Engineer: This site on hydroxymyristoyl-ACP dehydratase from Yersinia mixes hydrophobic and charged side chains across strands and loops. A binder has to cover the greasy parts while leaving polar groups either paired or in water. Our candidate is a nanobody.

The target sequence is: MKTVELSRQQSERHQMEVSLYLDPKLSWFTGHFDIQPLLPGVAQIEWVMGYAADIAGADWQFSGIDKVKFQLPLLPGNQVLLRLDWNESRGLLSFSYTLNEGVTAHTASSGVIKLCR

The starting nanobody is: QVQLQESGGGLVQAGGSLRLSCAASERDDDIVAVGWFRQGPGKEREFAAAILLSAGKTYYADSVKGRFTISRDNDKNTVYLQMNSLKPDDTAVYYCAALLVDRGGYIGNPSDYNYWGQGTQVTVSS

This is the structural model for those sequences.
């Protein structure tokens, strides 16, 4: 299950920034039956891996999670900035989800994923 | 099955205005965005404007910013494109399209849209 992409920028240094809109109708928000639905960590990692194919290439596969922090919930209706930074020599994919609709950016989630080939 | 129908196209002099409508045959809660795309003679289909239905937030191609306004009427399942200060370069077939929930995709990429109208011709004469 994927969401609406509002913008994308990718650099020659294997960095990508993607602006995402968390549509309140996403199935990720309806399947939990919570009073306050939120985007689960599994969805956040799944989306990072979807973009990893675009930045690292399809021959790199998930090997493990080095670090992950979930500090702020990602909620229905949020616009979030997903940043990816691919370090091919170490096989490490760094990511962050940042809430930045206003003046101040707040990192909601971040981590490092190990890829292998 | 939801069907999209454009209307409001026609012939207008440069500097004039037109209002396009995109009517859905029925309410479809799976539609999360409606976009307007246009295809000029000998050109590829290009993004003009889009609206996120849940938030009402709007997005525009640089070539139409300040001249075009996208809006919606929830009661009529209709999205509008108000086109002001029209130029001969705006001459095209205009299409509306719908982006579905959980499919995802870039709002500016026509290949990511799931439902399409048949198009309405806009011709701007000098």
């Amino acid at each position: 299950m994927k969401t609406v992409e509002l913008s994308r920028q990718q650099s020659e240094r294997h960095q990508m920034e993607v602006s995402l809109y968390l549509d309140p109708k996403l199935s990720w928000f309806t399947g939990h039956f919570d009073i306050q639905p939120l985007l689960p960590g599994v969805a956040q990692i799944e989306w990072v891996m979807g973009y990893a194919a675009d930045i690292a290439g399809a021959d790199w596969q998930f090997s493990g999670i080095d670090k992950v922090k979930f500090q702020l919930p990602l909620l229905p209706g949020n616009q979030v900035l997903l940043r990816l930074d691919w370090n091919e020599s170490r096989g490490l994919l760094s990511f962050s989800y940042t809430l930045n609709e206003g003046v101040t950016a707040h990192t909601a989630s971040s981590g490092v994923i190990k890829l292998c080939r | 099955q939801v069907q999209l129908q454009e209307s409001g196209g026609g012939l207008v002099q440069a500097g004039g205005s037109l209002r396009l409508s995109c009517a859905a045959s029925e309410r479809d809660d799976d539609i999360v965005a409606v976009g307007w795309f246009r295809q000029g003679p000998g050109k590829e289909r290009e993004f003009a404007a889009a609206i996120l239905l849940s938030a009402g937030k709007t997005y525009y191609a640089d070539s139409v910013k300040g001249r075009f306004t996208i809006s919606r009427d929830n009661d009529k399942n209709t999205v509008y494109l108000q086109m002001n200060s029209l130029k001969p370069d705006d001459t095209a077939v205009y299409y509306c399209a719908a982006l579905l929930v959980d499919r995802g995709g870039y709002i500016g990429n026509p290949s990511d849209y799931n439902y399409w109208g048949q198009g309405t011709q806009v011709t701007v004469s000098s």

Analyst: Both the structures and the binding outcomes are computed predictions, not measurements. Numbering is sequential along each chain, with no antibody scheme. Initially, the binder's CDR3 runs along the target's N-terminal segment and reaches target Lys25 to Ser27, CDR2 sits by target Tyr21, and CDR1 meets target Asp23 and Lys25. Each variant is compared with the baseline, the best design so far.

Engineer: What about Leu52→Phe and Ser54→Arg in CDR2, with Ile107→Phe in CDR3? Leu52 rests on target Leu6 and Tyr21. Ser54 hydrogen-bonds to that tyrosine and touches target Pro24, while Ile107 pairs backbones with target Glu5 and contacts target Leu6.

Analyst: This variant is predicted to bind far more weakly, and it has no reliable placement on the target. All three side chains grow, so crowding is plausible, though none can be singled out.

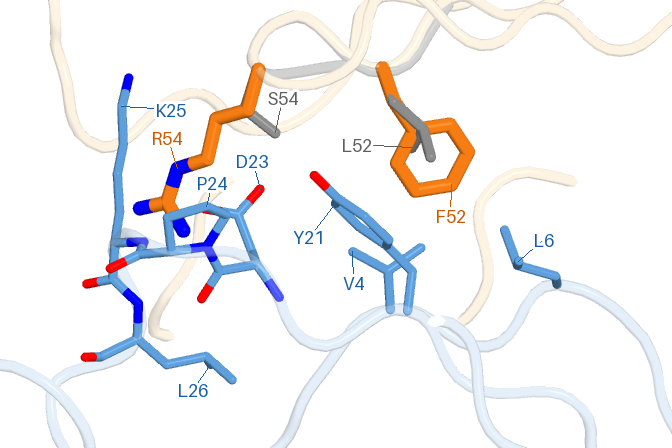
Ser54→Arg and Leu52→Phe are overlaid on the earlier pose near target Leu6, Tyr21 and Pro24, with old side chains gray, new ones orange and target residues blue. Here and below, any dashes link polar atoms that lie close in one sampled model; the text follows the consensus of the predictions, so the two can differ.

Engineer: How do Ala55→Ser, Arg103→Ile and Ser111→Pro fare? Ala55 in CDR2 lies against target Tyr21. In CDR3, Arg103 grazes target Lys2, and Ser111 has no lasting contact.

Analyst: Predicted affinity is higher, and all three changes enter the baseline. Ser55 only brushes target Tyr21, Ile103 grazes target Lys2, and Pro111 has no steady partner, so the contacts don't explain the gain. Removing a positive charge beside a lysine might help, as might stiffening the loop with proline.

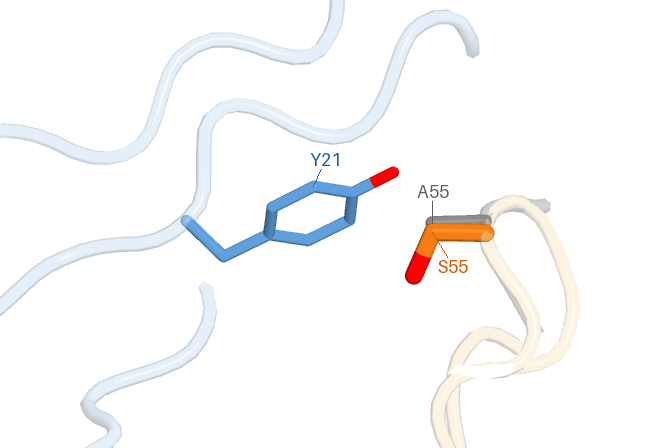
Ala55→Ser is shown beside target Tyr21.

Engineer: Consider Leu52→Ile, Tyr59→Phe, Ile103→Asp and Tyr106→Arg. Leu52, CDR2's Tyr59 and CDR3's Tyr106 all contact target Leu6. Leu52 also meets target Tyr21, Tyr106 meets target Glu5, and Ile103 skims target Lys2.

Analyst: The calculation strongly disfavors this set and gives no dependable pose. The new charges look complementary to target Lys2 and Glu5, but any attraction may be outweighed by disturbing the side chains around target Leu6.

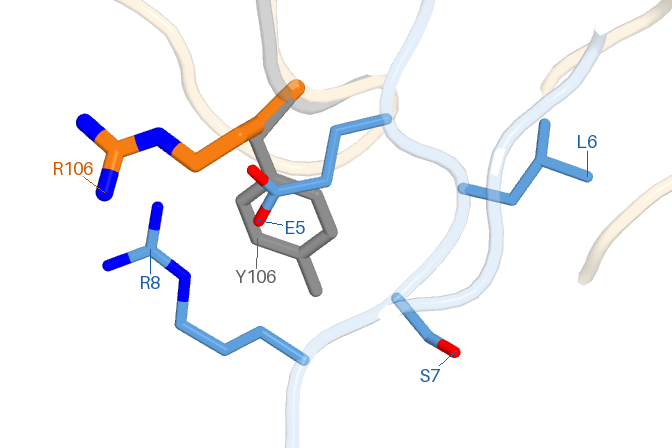
Tyr106→Arg is shown with target Glu5, Leu6, Ser7 and Arg8.

Engineer: And Asp29→Asn, Lys57→Arg, Leu99→Asn and Ile103→Val? In this baseline, Asp29 in CDR1, Lys57 in CDR2 and Ile103 lightly touch target Lys25, Gln79 and Lys2, respectively. Leu99 in CDR3 sits against target Val4.

Analyst: They are expected to reduce affinity greatly, leaving the bound arrangement uncertain. Leu99→Asn is the natural suspect, since it puts a polar amide where leucine covers a hydrophobic valine. The others are conservative changes at marginal contacts.

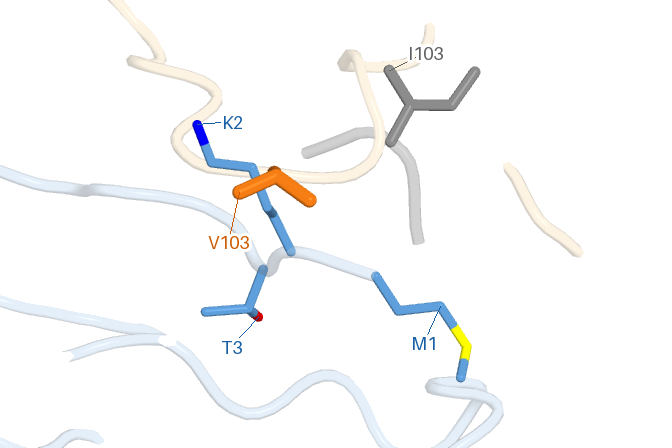
Ile103→Val is overlaid on the earlier pose near target Met1, Lys2 and Thr3.

Engineer: What happens with Asp30→Ser, Lys57→Ser, Ile103→Leu and Tyr106→His? Asp30 in CDR1 has no steady partner, Lys57 and Ile103 skim target Gln79 and Lys2, and Tyr106 lies on target Glu5 and Leu6.

Analyst: This variant is predicted to bind more tightly and becomes the baseline. His106 keeps the contact with target Glu5 but loses target Leu6. Leu103 still skims target Lys2, and neither new serine has a lasting contact. These contacts offer no clear reason for the gain, and the credit belongs to the group.

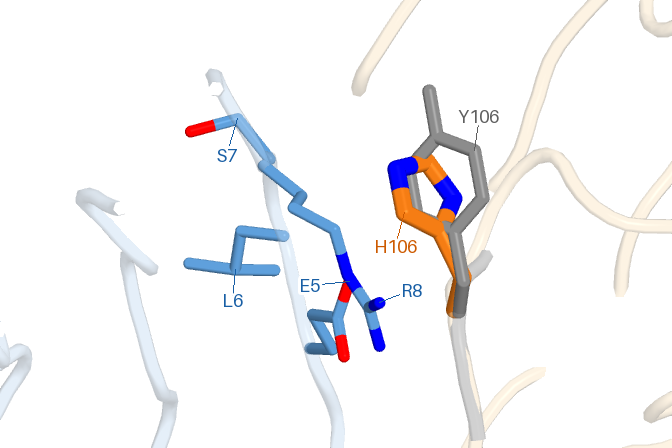
Tyr106→His is shown with target Glu5, Leu6, Ser7 and Arg8.

Engineer: Take Asp102→Glu with the reversions His106→Tyr and Pro111→Ser. Asp102 in CDR3 contacts target Met1 and Ser27, pairs backbones with target Lys2, and hydrogen-bonds to that serine's side chain and backbone. His106 touches target Glu5, and Pro111 has no regular contact.

Analyst: Predicted affinity is much lower. Glu102 merely grazes target Met1 and Lys2, and the position's hydrogen bonds are gone. Tyr106 regains target Leu6 and Ser111 stays free, while binder Val32 and Val101 pick up target Val4 and Asp23, respectively. Those additions don't compensate. Glutamate keeps the charge, but its extra methylene probably carries the carboxylate out of position for target Ser27.

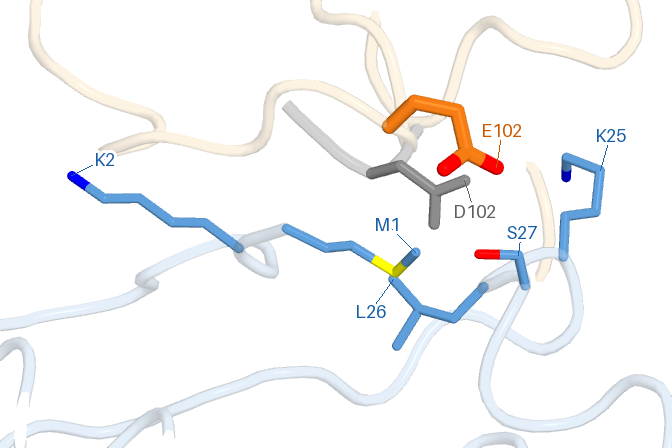
Asp102→Glu is shown with target Met1, Lys2 and Ser27.

Engineer: How about Leu52→Val, Ser54→Ala, Leu99→Ile and Asp102→Thr? Leu52 now rests on target Tyr21, and Ser54 hydrogen-bonds to target Tyr21 and Asp23. Leu99 covers target Val4, and Asp102 links target Lys2 and Ser27.

Analyst: Together they are predicted to impair binding severely, and no trustworthy pose emerges. Alanine lacks serine's hydroxyl and threonine lacks aspartate's carboxylate, so hydrogen bonding probably suffers in separate parts of the interface.

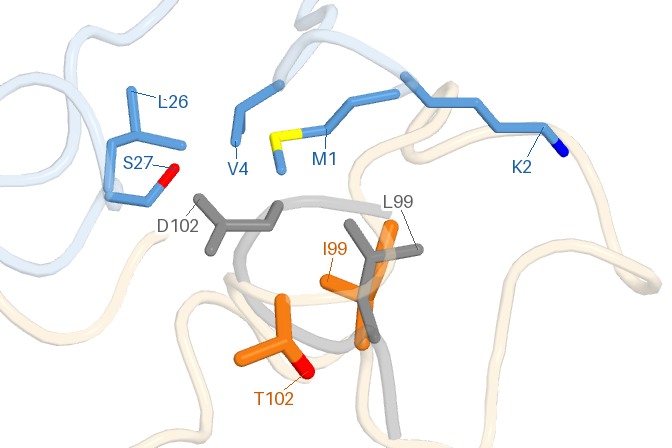
Asp102→Thr and Leu99→Ile are shown with target Met1, Lys2, Val4 and Ser27.

Engineer: What of Val32→Asn, Asp102→Val, Gly104→Thr and Gly105→Ser? Val32 in CDR1 touches target Asp23, and Asp102 bonds to target Lys2 and Ser27. Further along CDR3, Gly104 brushes target Lys2 to Val4, and Gly105 pairs backbones with target Thr3 and Glu5.

Analyst: This combination is heavily disfavored by the calculation, with its contacts unresolved. Valine's side chain cannot hydrogen-bond. Glycine also permits close approach and unusual backbone angles, so replacing both glycines may distort the pairing with the target strand.

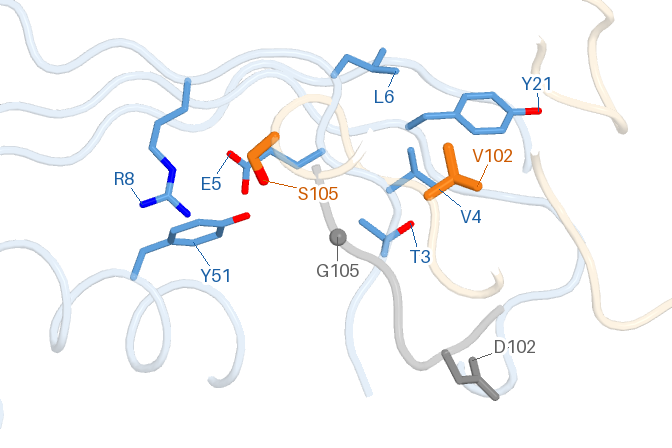
Asp102→Val and Gly105→Ser are overlaid on the earlier pose, with target Thr3, Val4, Glu5 and Leu6.

Engineer: Suppose the changes are Tyr59→His, Val101→Ser and Gly105→Arg. Tyr59 meets target Leu6, Val101 in CDR3 nestles against target Lys25 and Leu26, and Gly105 bonds to target Thr3 and Glu5.

Analyst: Binding is predicted to be far weaker, with no settled placement. Serine offers little hydrophobic surface to target Leu26, and arginine may not fit where the backbones meet. Either could contribute, as could the smaller ring at binder position 59.

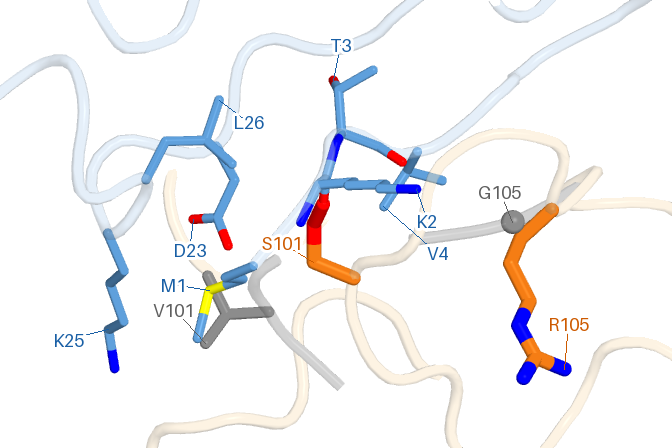
Val101→Ser and Gly105→Arg are shown with target Thr3, Val4, Lys25 and Leu26.

Engineer: And Asp29→Gln, Val32→Tyr and Ile107→Asn? Here Asp29 makes a backbone hydrogen bond with target Lys25. Val32 contacts target Asp23, and Ile107 lies along target Glu5 and Leu6.

Analyst: A large drop in affinity is expected, and the new contacts can't be assigned. Tyrosine may be too bulky for valine's space, while asparagine would give up hydrophobic packing against target Leu6.

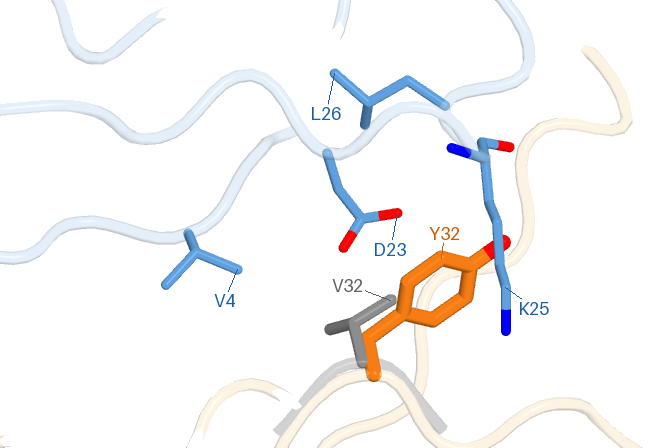
Val32→Tyr is overlaid on the earlier pose near target Val4, Asp23, Lys25 and Leu26.

Engineer: What do Leu52→Glu, Asp102→Glu and Leu103→Glu do? Leu52 covers target Tyr21, Asp102 bonds to target Lys2 and Ser27, and Leu103 just reaches that lysine.

Analyst: They are predicted to impair binding greatly, without a credible pose. Glutamate at binder position 102 may again be too long. Placing a charge against the ring of target Tyr21 would also carry a cost for shedding water.

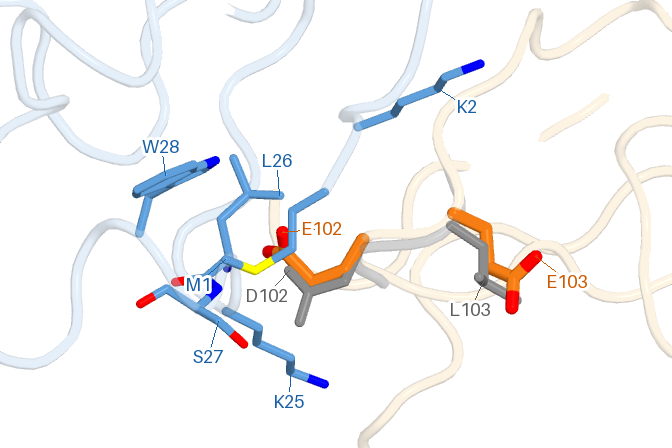
Asp102→Glu and Leu103→Glu are overlaid on the earlier pose near target Met1, Lys2, Lys25 and Ser27.

Engineer: Consider Ser55→Gly, Tyr59→Thr and Gly105→Glu. Ser55 grazes target Tyr21, Tyr59 leans on target Leu6, and Gly105 pairs with target Thr3 and Glu5.

Analyst: Predicted affinity is far lower, and the geometry is uncertain. Glutamate would bring bulk and negative charge close to target Glu5, and threonine may be too short to reach target Leu6.

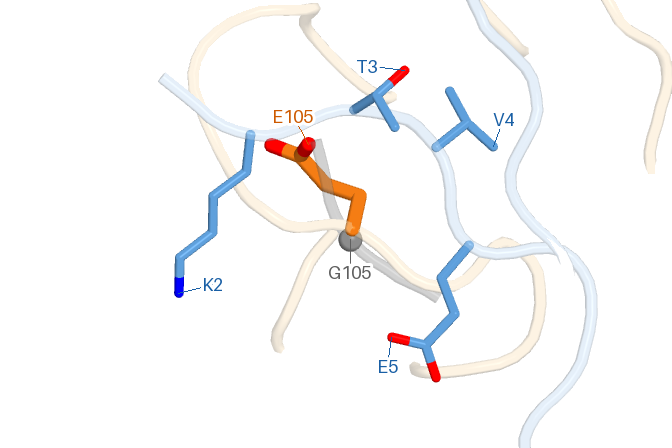
Gly105→Glu is overlaid on the earlier pose near target Lys2, Thr3, Val4 and Glu5.

Engineer: How do the aromatic changes Asp29→Trp, Ser54→Trp and His106→Tyr fare? Asp29 bonds to target Lys25, Ser54 bonds to target Tyr21 and Asp23, and His106 touches target Glu5.

Analyst: The calculation strongly disfavors them and finds no convincing arrangement. Earlier baselines accommodate Tyr106, which points toward the tryptophans. At binder position 54, a large ring replaces a small hydrogen-bonding group and probably crowds the site.

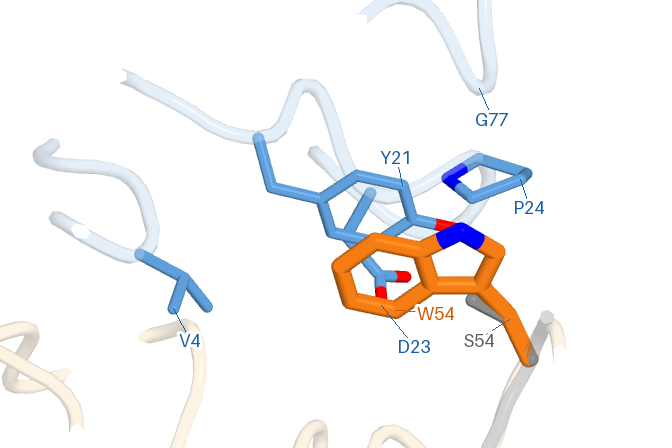
Ser54→Trp is overlaid on the earlier pose near target Tyr21, Asp23 and Pro24.

Engineer: What about Val32→Ile, Leu99→Ile, Asp102→Ser and Gly105→Asp? Val32 and Leu99 touch target Asp23 and Val4, respectively. Asp102 bonds to target Lys2 and Ser27, and Gly105 to target Thr3 and Glu5.

Analyst: This variant is predicted to bind much more weakly and cannot be placed reliably. The isoleucines are chemically mild substitutions, although shape could matter. Losing the carboxylate by target Ser27 and adding one by target Glu5 seem likelier causes.

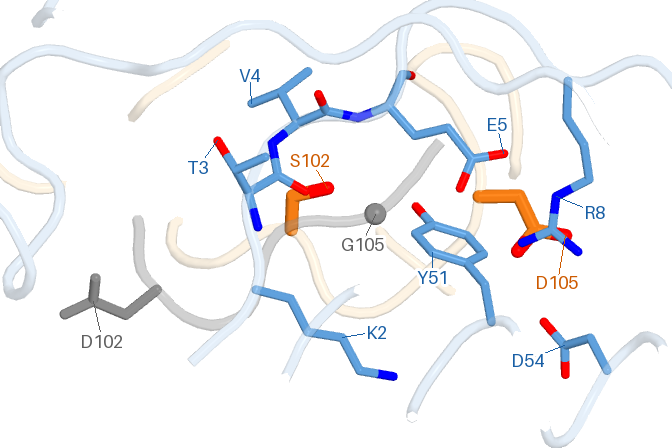
Asp102→Ser and Gly105→Asp are overlaid on the earlier pose, with target Lys2, Thr3, Val4 and Glu5.

Engineer: Take Val101→Tyr, Leu103→Tyr, Gly104→Ala and Ile107→Leu, all in CDR3. Val101 contacts target Lys25 and Leu26, Leu103 and Gly104 skim the target's N-terminal segment, and Ile107 meets target Glu5 and Leu6.

Analyst: These are expected to reduce affinity sharply. With no dependable pose, the reason is conjecture, but the added bulk may keep CDR3 from lying close to the target.

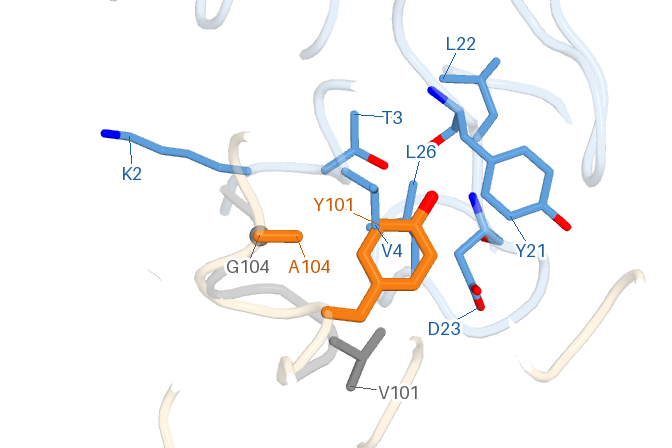
Val101→Tyr and Gly104→Ala are overlaid on the earlier pose near target Lys2, Val4, Asp23 and Leu26.

Engineer: And Asp29→Ser, His106→Pro and Ile107→Leu? Asp29 has its backbone bond with target Lys25, His106 rests on target Glu5, and Ile107 pairs with that glutamate's backbone while touching target Leu6.

Analyst: Much weaker binding is predicted, with no clear bound structure. Proline restricts backbone angles, and here it sits between binder positions 105 and 107, which both pair with the target strand. It may bend that stretch out of alignment.

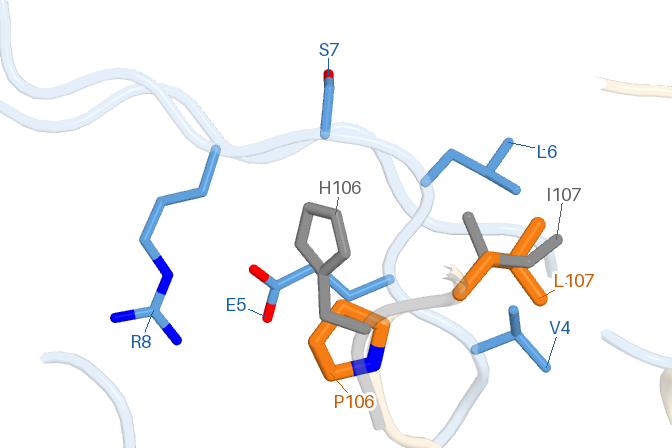
His106→Pro and Ile107→Leu are overlaid on the earlier pose near target Val4, Glu5 and Leu6.

Engineer: What if His106→Pro and Ile107→Leu come with Leu103→Gly instead? His106 and Ile107 lie along target Glu5 and Leu6 as before, and Leu103 brushes target Lys2.

Analyst: Predicted affinity is again far lower, and the pose is unresolved. The shared pair is the likely cause. Proline is the stronger chemical suspect, but every variant carrying Ile107→Leu is also disfavored, so their effects can't be separated.

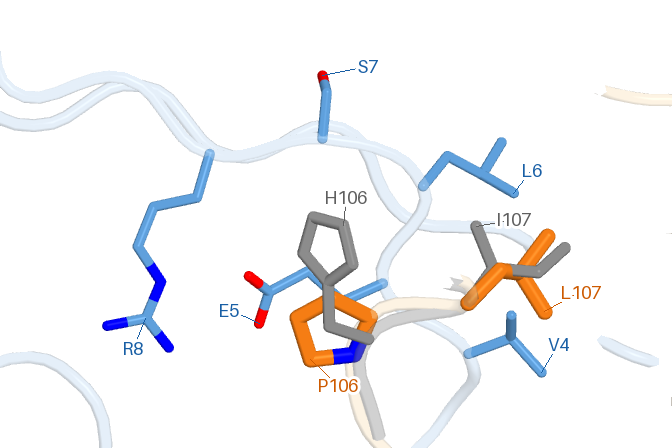
Ile107→Leu and His106→Pro are overlaid on the earlier pose beside target Val4 through Arg8.

Engineer: Which design comes out best overall?

Analyst: It is the baseline carrying Asp30→Ser, Ala55→Ser, Lys57→Ser, Arg103→Leu, Tyr106→His and Ser111→Pro. It is predicted to bind more tightly than the start, with moderate confidence in the modelled interface.

Its sequence is: QVQLQESGGGLVQAGGSLRLSCAASERDDSIVAVGWFRQGPGKEREFAAAILLSSGSTYYADSVKGRFTISRDNDKNTVYLQMNSLKPDDTAVYYCAALLVDLGGHIGNPPDYNYWGQGTQVTVSS

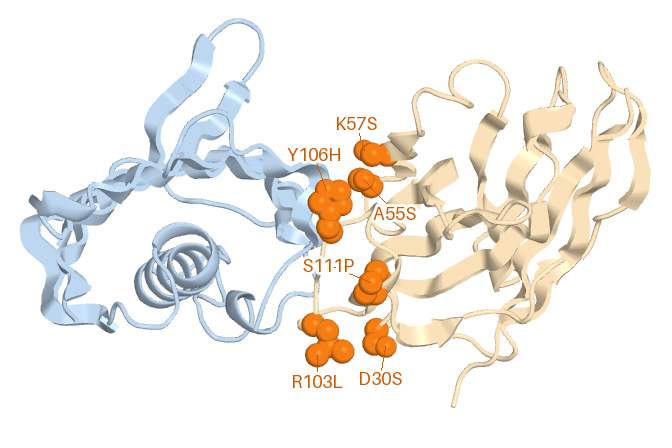
The whole final complex shows the target in pale blue and the binder in pale orange, with side chains that differ from the start as orange spheres.

Engineer: So what does this target want from a binder?

Analyst: The predictions favor a CDR3 that pairs backbones with target Lys2, Thr3 and Glu5 through binder Asp102, Gly105 and Ile107. That suggests a short carboxylate at 102 for target Ser27, no side chain at 105, and isoleucine at 107 against target Leu6.

Around that pairing, they favor retaining hydrophobic packing: Leu99 on target Val4, Val101 on target Lys25 and Leu26, Leu52 on target Tyr21, and the ring of Tyr59 on target Leu6. Compact Val32 suits the space by target Asp23, and the small hydroxyl of Ser54 serves target Tyr21 and Asp23.

The favored changes lie mostly at the margins of the interface or outside it. Disfavored variants tend to replace binder Asp102 or Gly105, put proline in the paired stretch, or make packing residues bulkier or polar. Because the changes all come in groups, each preference for a single position remains an inference.